# Reading antibody mutations against a helix-turn-helix protein

Target, a helix-turn-helix domain-containing protein from the Patescibacteria group: MSLGDDWPDLLTVKEVAKILRVAPLTVKRWGKRGKLPAIRINSRGDRRYKKEAVLWLLGAQPTEAGQTSNQ

Starting antibody Fv: VH: QVQLVQSGGGLVQPGGSLRVSCAASGFTFSRYWMDWVRQAPGKGFEWVGRSRYKPNDYTTEYAASVRGRFTISRHTSEDLLYLELNTVKTEDTAVYFCAREGVYLLGGQGLAEALTIWGQGTMVTVSS VL: DIQMTQSPSSVSASVGDRVIITCRASQGISSELAWYQQKPGRAPRLLIYDASRLESGVPSRFSGRGSGTEFTLTINSLQPEDFATYYCQQDNSNPFTFGGGTKVEIK

Predicted complex (target, then binder):
């Protein structure tokens, strides 16, 4: 089982914040800066985040067993 | 090994055009934001622009000083980053560096960014 | 644009000295600041990210501090390979902007 295999393809702000262990406001700021590409799902501006982008960010983090390089 | 190898550059007349290239190796090129930064002789650095990564559809962004004159693009199958300098001015004279943006997860409150890998630099001289 | 002001512009120092370099931002940038080392004719090398975190492979004699508008880079015991020019860079807001540099020279 690889990381993220049990995640939905599109994640909510709360789900991303939990995964990355940051505040929801931080997730929204990173999305606005373009580091976490988001998809607007309604005219009110509700957003979802691509699992691919979240997994990319986690690949830049050291793991519990050691560094997993973002290659 | 992770590296960025630059080529191109040289002398160009004001109003002319020139392309600088940056070849990536040792990492997955499509997964990184890539930047161009320049350093005028004897001076500090000025950010020129960037190409975002594949999840952003490789969209680009430019400093005001070069917007409309410079173009950043990728040759994705060859892992090449390009900077096309058009309508050049003498103040564009500089060493141009390509760089890979790195992202660090800080835990708790944040995410940090830095220019982690740099090419060797390419001199562009704009002179009559 | 956020202006980054470094001081001093140069410092003459001996091996073993403690060197302190200051970087000031024209507005608050939280901890979103990096430090780079550049030797003549070479590309910069990342030393510190997020104001105080050491990049992998950077010696522990380098340290960074600060938040908001005022930041310092400290070299605790200057080594021969540390004679270079040092630049700060903010990544709080686009465009990225850099300090003017501090040249550390042999006394």
């Amino acid at each position: 089982m690889s990381l993220g295999d049990d995640w939905p393809d599109l994640l909510t702000v709360k789900e991303v914040a939990k995964i990355l262990r940051v505040a929801p406001l931080t997730v929204k700021r990173w999305g606005k800066r373009g580091k976490l590409p988001a998809i607007r799902i309604n005219s009110r501006g509700d957003r979802r985040y691509k699992k691919e982008a979240v997994l990319w960010l986690l690949g830049a983090q050291p793991t519990e067993a050691g560094q997993t390089s973002n290659q | 090994q992770v590296q960025l190898v630059q080529s191109g550059g040289g002398l160009v007349q004001p109003g002319g055009s020139l392309r600088v290239s940056c070849a990536a190796s040792g990492f997955t090129f499509s997964r990184y934001w890539m930047d161009w930064v320049r350093q005028a002789p004897g001076k500090g650095f000025e950010w020129v622009g960037r190409s975002r990564y594949k999840p952003n559809d490789y969209t680009t962004e430019y400093a005001a000083s070069v917007r409309g004159r410079f173009t950043i693009s990728r040759h994705t199958s060859e892992d090449l980053l390009y900077l096309e300098l058009n309508t050049v001015k003498t103040e564009d004279t500089a060493v141009y560096f390509c760089a890979r943006e790195g992202v660090y997860l800080l835990g708790g409150q944040g995410l940090a960014e830095a220019l982690t890998i740099w090419g060797q630099g390419t001199m562009v001289t704009v002179s009559s | 644009d956020i202006q980054m002001t470094q001081s001093p512009s140069s410092v003459s120092a001996s091996v073993g000295d403690r060197v302190i370099i200051t970087c000031r931002a024209s507005q608050g940038i939280s901890s979103e600041l990096a430090w780079y080392q550049q030797k003549p004719g070479r590309a910069p090398r990342l030393l510190i990210y997020d104001a105080s975190r050491l990049e992998s492979g950077v010696p522990s004699r380098f340290s960074g501090r600060g938040s908001g508008t005022e930041f310092t880079l400290t070299i605790n015991s200057l080594q021969p390979e540390d004679f270079a020019t040092y630049y700060c860079q903010q990544d709080n807001s686009n465009p990225f902007t850099f300090g003017g540099g501090t040249k550390v020279e042999i006394k």

The site includes hydrophobic helix residues (target Trp30, Trp56 and Leu57), a stretch from Arg33 to Pro37, and the C-terminal tail. Initially, heavy Trp33, Tyr53 and Asn56 meet target Gly34 and Lys35, while heavy Leu105 and Leu111 rest on target Trp30. Heavy Glu101 and Glu113 form salt bridges with target Lys35, as light Glu32 does with target Arg33.

Binder residues are labelled heavy or light and numbered sequentially along each chain. Every structure and binding verdict here comes from prediction, not measurement. Each step is compared with the parent sequence, the best design so far.

## Step 1: heavy Y53P

Problem: Does heavy Y53P make predicted binding better or worse?

Solution: Far worse. Heavy Tyr53, in CDR-H2, hydrogen-bonds to the backbone of target Lys35. Proline cannot supply that bond and constrains the loop, which may explain why no reliable complex emerges.

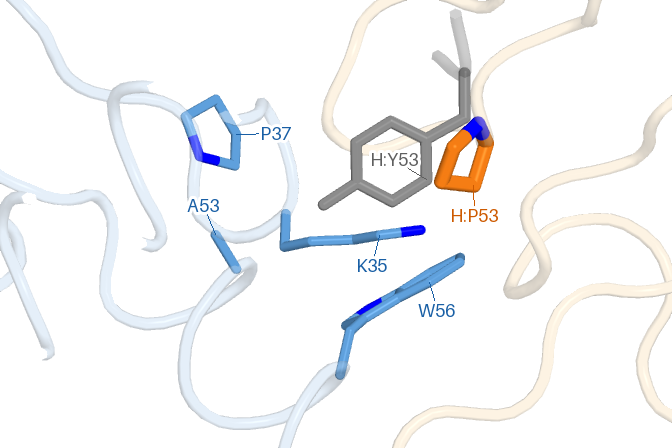
Heavy Y53P near target Lys35 and Pro37, with the old side chain gray, the new one orange and target residues blue. Here and below, any dashes link polar atoms that lie close in one sampled model; the text follows the consensus of the predictions, so the two can differ.

## Step 2: heavy W33I/G110N/L111D

Problem: How does predicted affinity change with heavy W33I/G110N/L111D?

Solution: It falls sharply, and the binder's placement becomes uncertain. In the parent, heavy Trp33 covers target Gly34 and Lys35, heavy Gly110 grazes the surface, and heavy Leu111 contacts target Trp30 and Leu57. Shrinking the aromatic and putting charge against hydrophobic residues could both hurt.

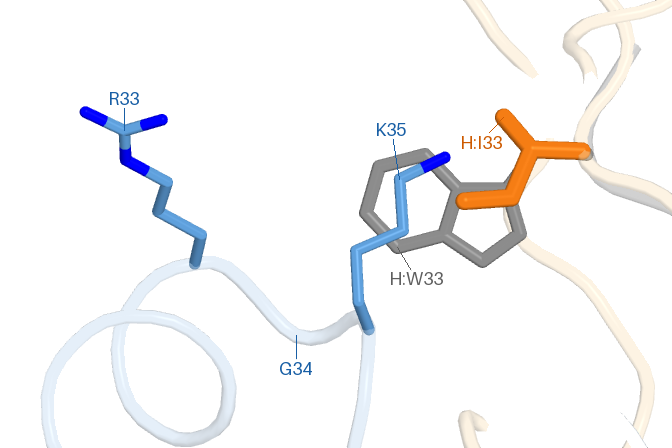
Heavy W33I, overlaid on the parent's pose, near target Gly34 and Lys35.

## Step 3: heavy Y53R/L106I/G107L

Problem: Is heavy Y53R/L106I/G107L predicted to be deleterious to binding?

Solution: Yes, and no dependable pose results. In the parent, heavy Leu106 has no consistent contact and heavy Gly107 only brushes target Arg21. Suspicion falls on trading the hydrogen-bonding tyrosine for a positive charge near target Lys35, though nothing isolates it.

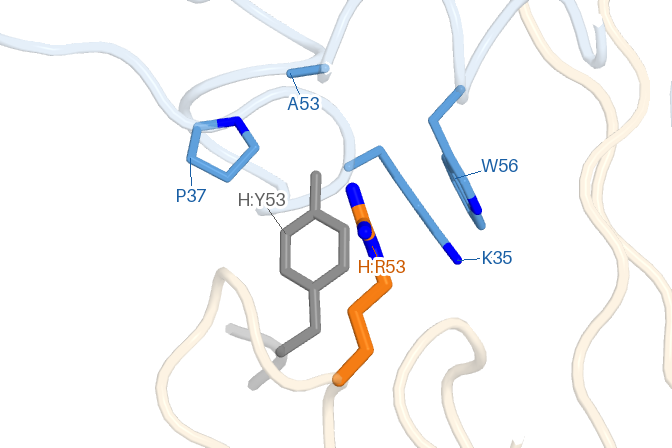
Heavy Y53R near target Lys35 and Trp56.

## Step 4: heavy R31D/Y53N/L111T

Problem: Does heavy R31D/Y53N/L111T compromise predicted binding?

Solution: Yes, severely, leaving no trustworthy pose. Heavy Arg31 lies against target Trp56, heavy Tyr53 reaches target Lys35, and heavy Leu111 touches target Trp30 and Leu57. All three replacements are shorter and polar, and may fail to span those gaps.

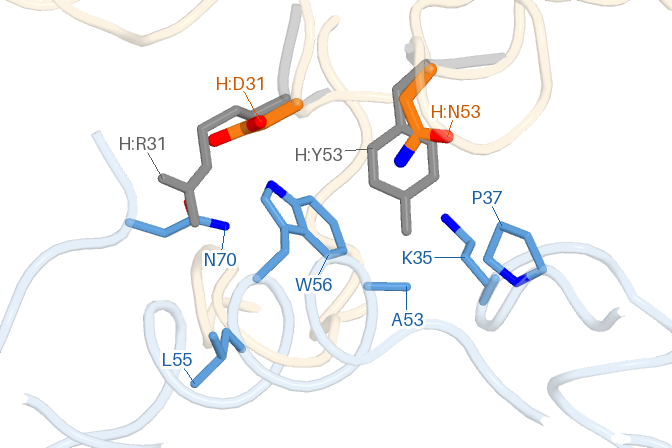
Heavy R31D/Y53N, overlaid on the parent's pose, near target Lys35 and Trp56.

## Step 5: heavy T28S/Y53I/G108S

Problem: With heavy T28S/Y53I/G108S, is the binder expected to hold the target more firmly?

Solution: No, less firmly, and its position is unresolved. In the parent, heavy Thr28 skims target Gln71 and heavy Gly108 shares a backbone hydrogen bond with target Arg21. Serine may restrict that glycine's turn, and isoleucine cannot reproduce the tyrosine's hydrogen bond.

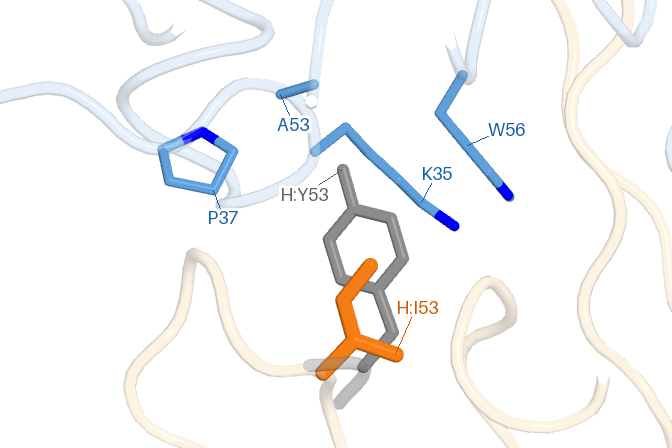
Heavy Y53I, overlaid on the parent's pose, near target Lys35 and Pro37.

## Step 6: heavy R100K/E113S and light N92K

Problem: Do heavy R100K/E113S and light N92K leave modelled binding better or worse?

Solution: Better. Heavy Ser113 gives up the salt bridge and only grazes target Lys35. Heavy position 100 still lacks a stable contact, and light position 92 still just brushes target Arg33. These contacts do not explain the gain, but the bridge appears dispensable. This becomes the parent sequence.

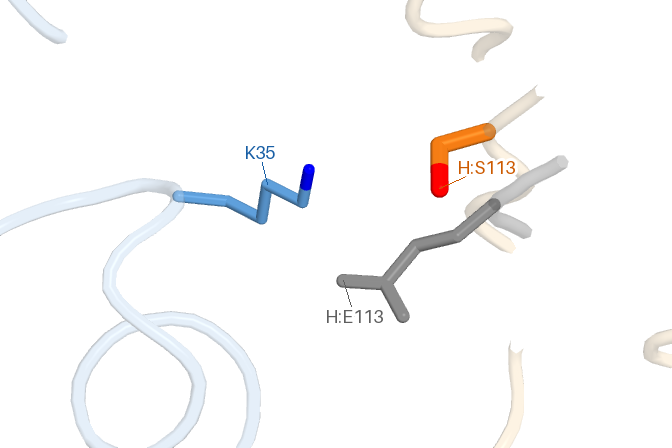
Heavy E113S beside target Lys35.

## Step 7: heavy G108L

Problem: What happens to predicted affinity with heavy G108L?

Solution: It falls. Where glycine lightly touched target Arg21 and Val22, leucine packs against Val22. However, heavy Leu105 and Leu111 both lose target Leu57. Bulk at this CDR-H3 position seems to buy one contact by disturbing the loop's other packing.

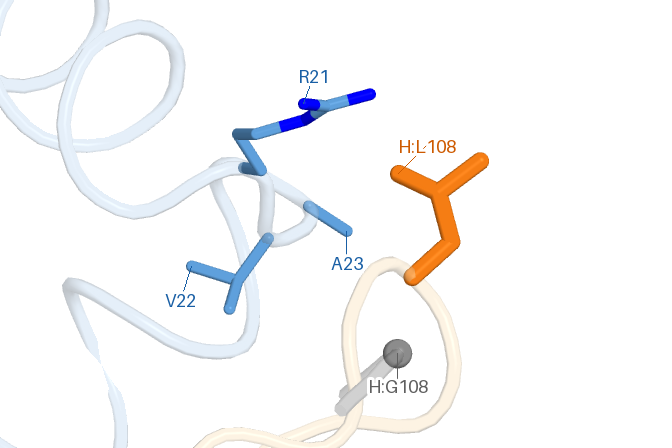
Heavy G108L near target Arg21 and Val22.

## Step 8: heavy K54R/P55D/K100G

Problem: Is heavy K54R/P55D/K100G deleterious to computed binding?

Solution: Yes, strongly, and the binder shifts. Heavy Arg54 loses the lysine's contact with target Trp56. Heavy Pro55 sat against target Pro37, Ala53 and Trp56, whereas aspartate only skims Pro37, Lys50 and Ala53. Charge probably suits this nonpolar patch poorly. Heavy position 100 stays out of contact, though glycine could loosen CDR-H3.

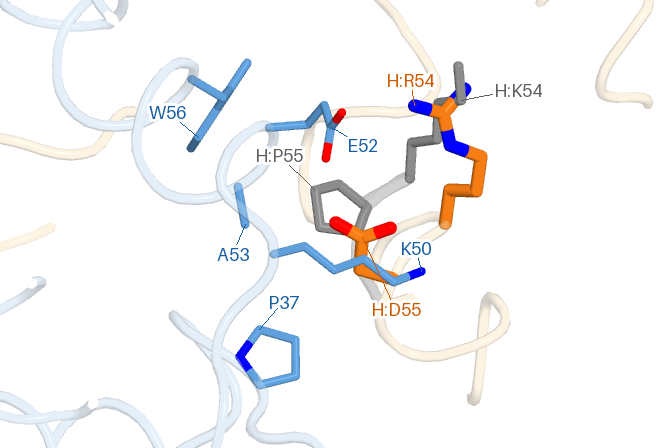
Heavy K54R/P55D near target Pro37, Ala53 and Trp56.

## Step 9: heavy K54E/P55F and light F96W

Problem: Do heavy K54E/P55F and light F96W compromise predicted binding?

Solution: No, they strengthen it. Heavy Phe55 packs against target Pro37, Glu52 and Ala53, plausibly a good surface for a nonpolar ring. Heavy positions 54 and 55 release target Trp56, which gains packing from heavy Tyr32 and a hydrogen bond from the heavy Arg31 backbone. Heavy Ser113 now hydrogen-bonds to target Lys35, while light position 96 remains out of contact. The three share the credit and enter the parent sequence.

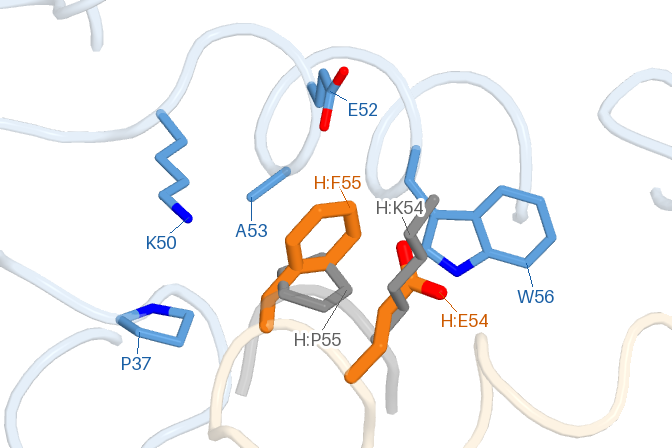
Heavy K54E/P55F near target Pro37, Glu52 and Ala53.

## Step 10: heavy F55Y/L105M/L111S

Problem: Would heavy F55Y/L105M/L111S give a firmer predicted hold?

Solution: No, a looser one, in a shifted pose. Heavy Tyr55 swaps target Glu52 for Trp56. Heavy Met105 trades target Trp30, Leu57 and Gln61 for Pro62, and heavy Ser111 loses the leucine's contacts entirely. The lost hydrophobic packing probably outweighs gains such as a salt bridge from light Glu32 to target Arg29.

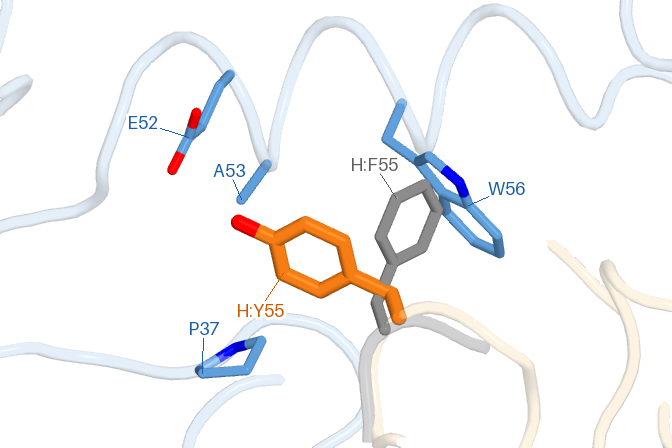
Heavy F55Y near target Pro37 and Trp56, with the parent overlaid on the new pose.

## Step 11: heavy Y53E

Problem: Is predicted binding better or worse with heavy Y53E?

Solution: Far worse, with no credible pose. Glutamate might seem a natural partner for target Lys35, but the tyrosine bonds to that residue's backbone and now also packs against target Pro37. A carboxylate is unlikely to do either job.

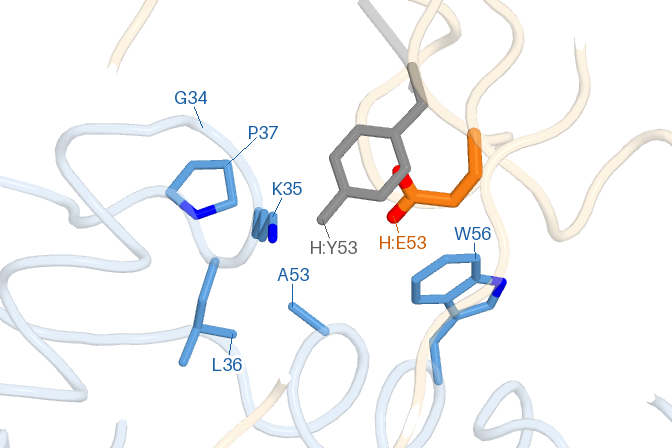
Heavy Y53E near target Lys35 and Pro37.

## Step 12: heavy R31G/Y53I/F55L

Problem: How does predicted affinity respond to heavy R31G/Y53I/F55L?

Solution: It drops steeply, and the complex cannot be modelled reliably. Glycine removes the side chain lying against target Trp56, while both rings flanking target Pro37 disappear, along with the hydrogen bond to target Lys35. Hydrophobicity alone seems insufficient.

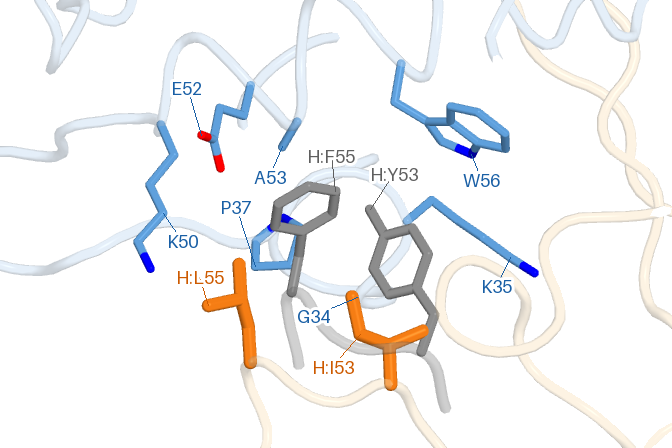
Heavy Y53I/F55L, overlaid on the parent's pose, near target Lys35, Pro37 and Ala53.

## Step 13: heavy L105I/S113N and light E32D

Problem: Are heavy L105I/S113N and light E32D predicted to harm binding?

Solution: Yes, greatly. Heavy Ile105 keeps target Leu57 and Gln61 and gains Leu20 and Leu58, but loses Trp30. Heavy Asn113 retains the hydrogen bond to target Lys35. Light Asp32, one carbon shorter, loses the salt bridge to target Arg33. Either loss could matter: conservative mutations still change shape and reach.

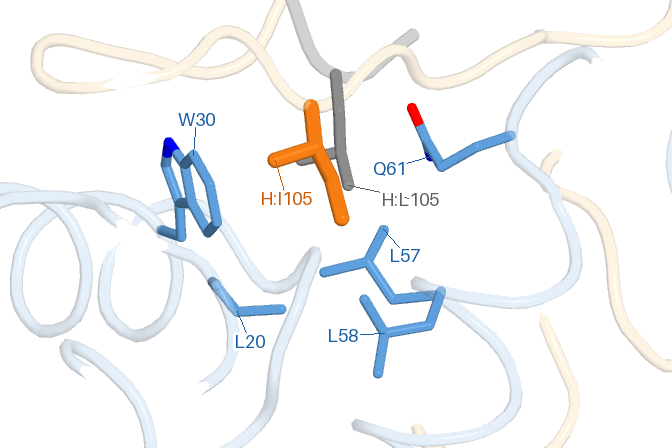
Heavy L105I near target Leu20, Trp30 and Leu57.

## Step 14: heavy E101N

Problem: Does heavy E101N compromise modelled binding?

Solution: No, it strengthens it. The salt bridge to target Lys35 disappears, and heavy Asn101 makes no consistent contact. Elsewhere, heavy Thr28 gains hydrogen bonds to the target Gln71 backbone, and heavy Tyr104 packs against target Thr68. Perhaps the bridge did not repay the cost of stripping water from glutamate, or the loops settle better without it. This becomes the parent sequence.

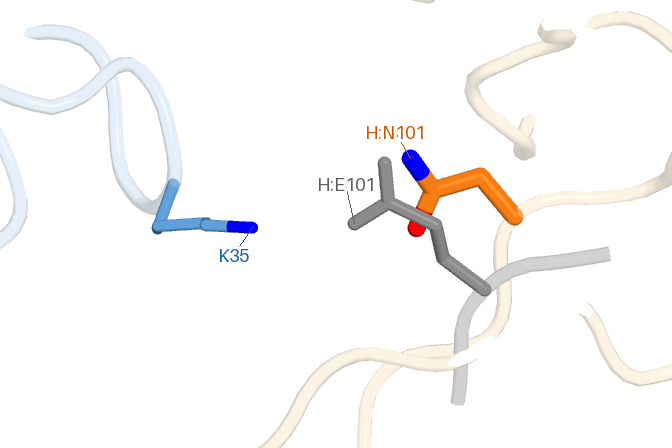
Heavy E101N beside target Lys35.

## Step 15: heavy F27I/Y53F/L111R

Problem: With heavy F27I/Y53F/L111R, is the expected grip firmer?

Solution: No, much weaker, and the pose is uncertain. Heavy Phe27 only grazes target Gln71 in the parent. Phenylalanine at heavy position 53 lacks the hydrogen-bonding hydroxyl, and heavy Arg111 brings positive charge where leucine met target Trp30 and Lys35. Their effects cannot be separated.

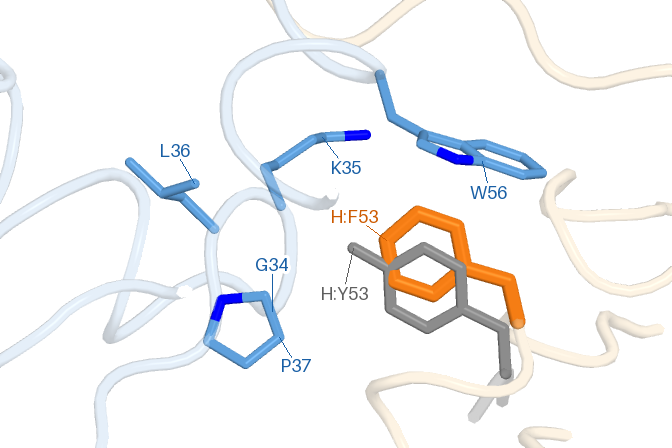
Heavy Y53F near target Lys35 and Pro37.

## Step 16: heavy F55L/Y104D/G110L

Problem: Does heavy F55L/Y104D/G110L leave predicted binding better or worse?

Solution: Far worse, and the binder moves. Heavy Leu55 exchanges target Glu52 for Trp56 and Leu57, and heavy position 110 brushes target Lys35 instead of Trp30. Heavy Asp104 loses the tyrosine's packing on target Pro62 and Thr68, and heavy Thr28 releases target Gln71. Losing the tail may contribute, despite new contacts from heavy Tyr53.

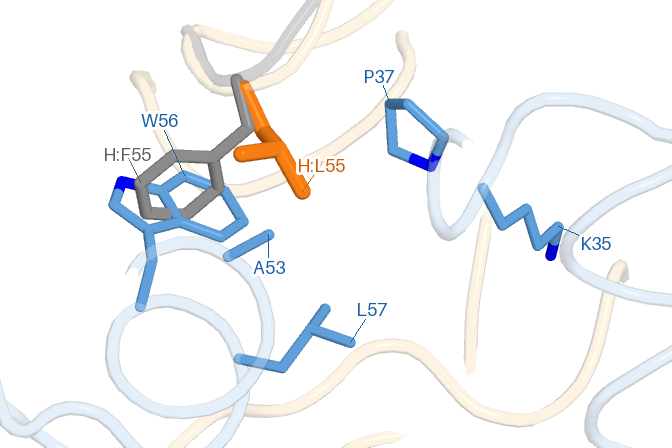
Heavy F55L near target Pro37 and Trp56, with the parent overlaid on the new pose.

## What this target wants

The best design comes from step 14 and carries heavy K54E/P55F/R100K/E101N/E113S and light N92K/F96W. Its interface is modelled confidently, and its predicted binding is far better than at the start.

Final sequence: VH: QVQLVQSGGGLVQPGGSLRVSCAASGFTFSRYWMDWVRQAPGKGFEWVGRSRYEFNDYTTEYAASVRGRFTISRHTSEDLLYLELNTVKTEDTAVYFCAKNGVYLLGGQGLASALTIWGQGTMVTVSS VL: DIQMTQSPSSVSASVGDRVIITCRASQGISSELAWYQQKPGRAPRLLIYDASRLESGVPSRFSGRGSGTEFTLTINSLQPEDFATYYCQQDKSNPWTFGGGTKVEIK

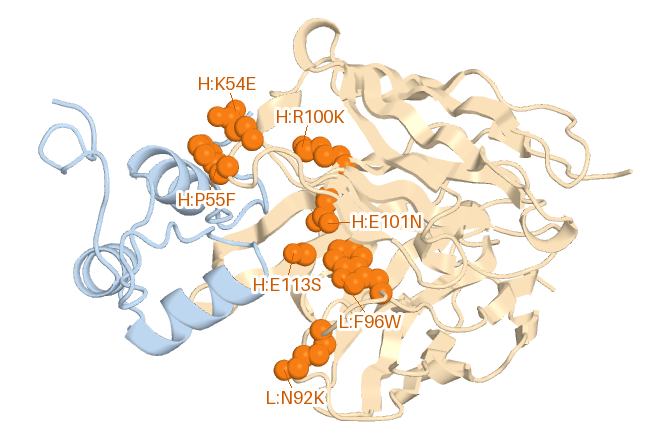
The final complex, with the target pale blue, the binder pale orange and side chains that differ from the start as orange spheres.

The predictions favor tyrosine at heavy position 53, bonding to the target Lys35 backbone and packing against target Pro37. Every variant replacing it fares worse, including two single mutations.

Support for the other packing positions comes from combined mutations and is less certain. The favored arrangement has heavy Phe55 on target Pro37 and Ala53, heavy Trp33 over target Gly34 and Lys35, and heavy Arg31 against target Trp56. In CDR-H3, heavy Leu105 and Leu111 cover target Trp30, while heavy Tyr104 meets the tail.

Charge appears useful selectively. The models favor light Glu32, long enough to reach target Arg33, but neutral polar residues at heavy positions 101 and 113 near target Lys35. They argue against bulk at heavy position 108, against small polar or charged replacements for the packing residues, and against assuming that every salt bridge helps.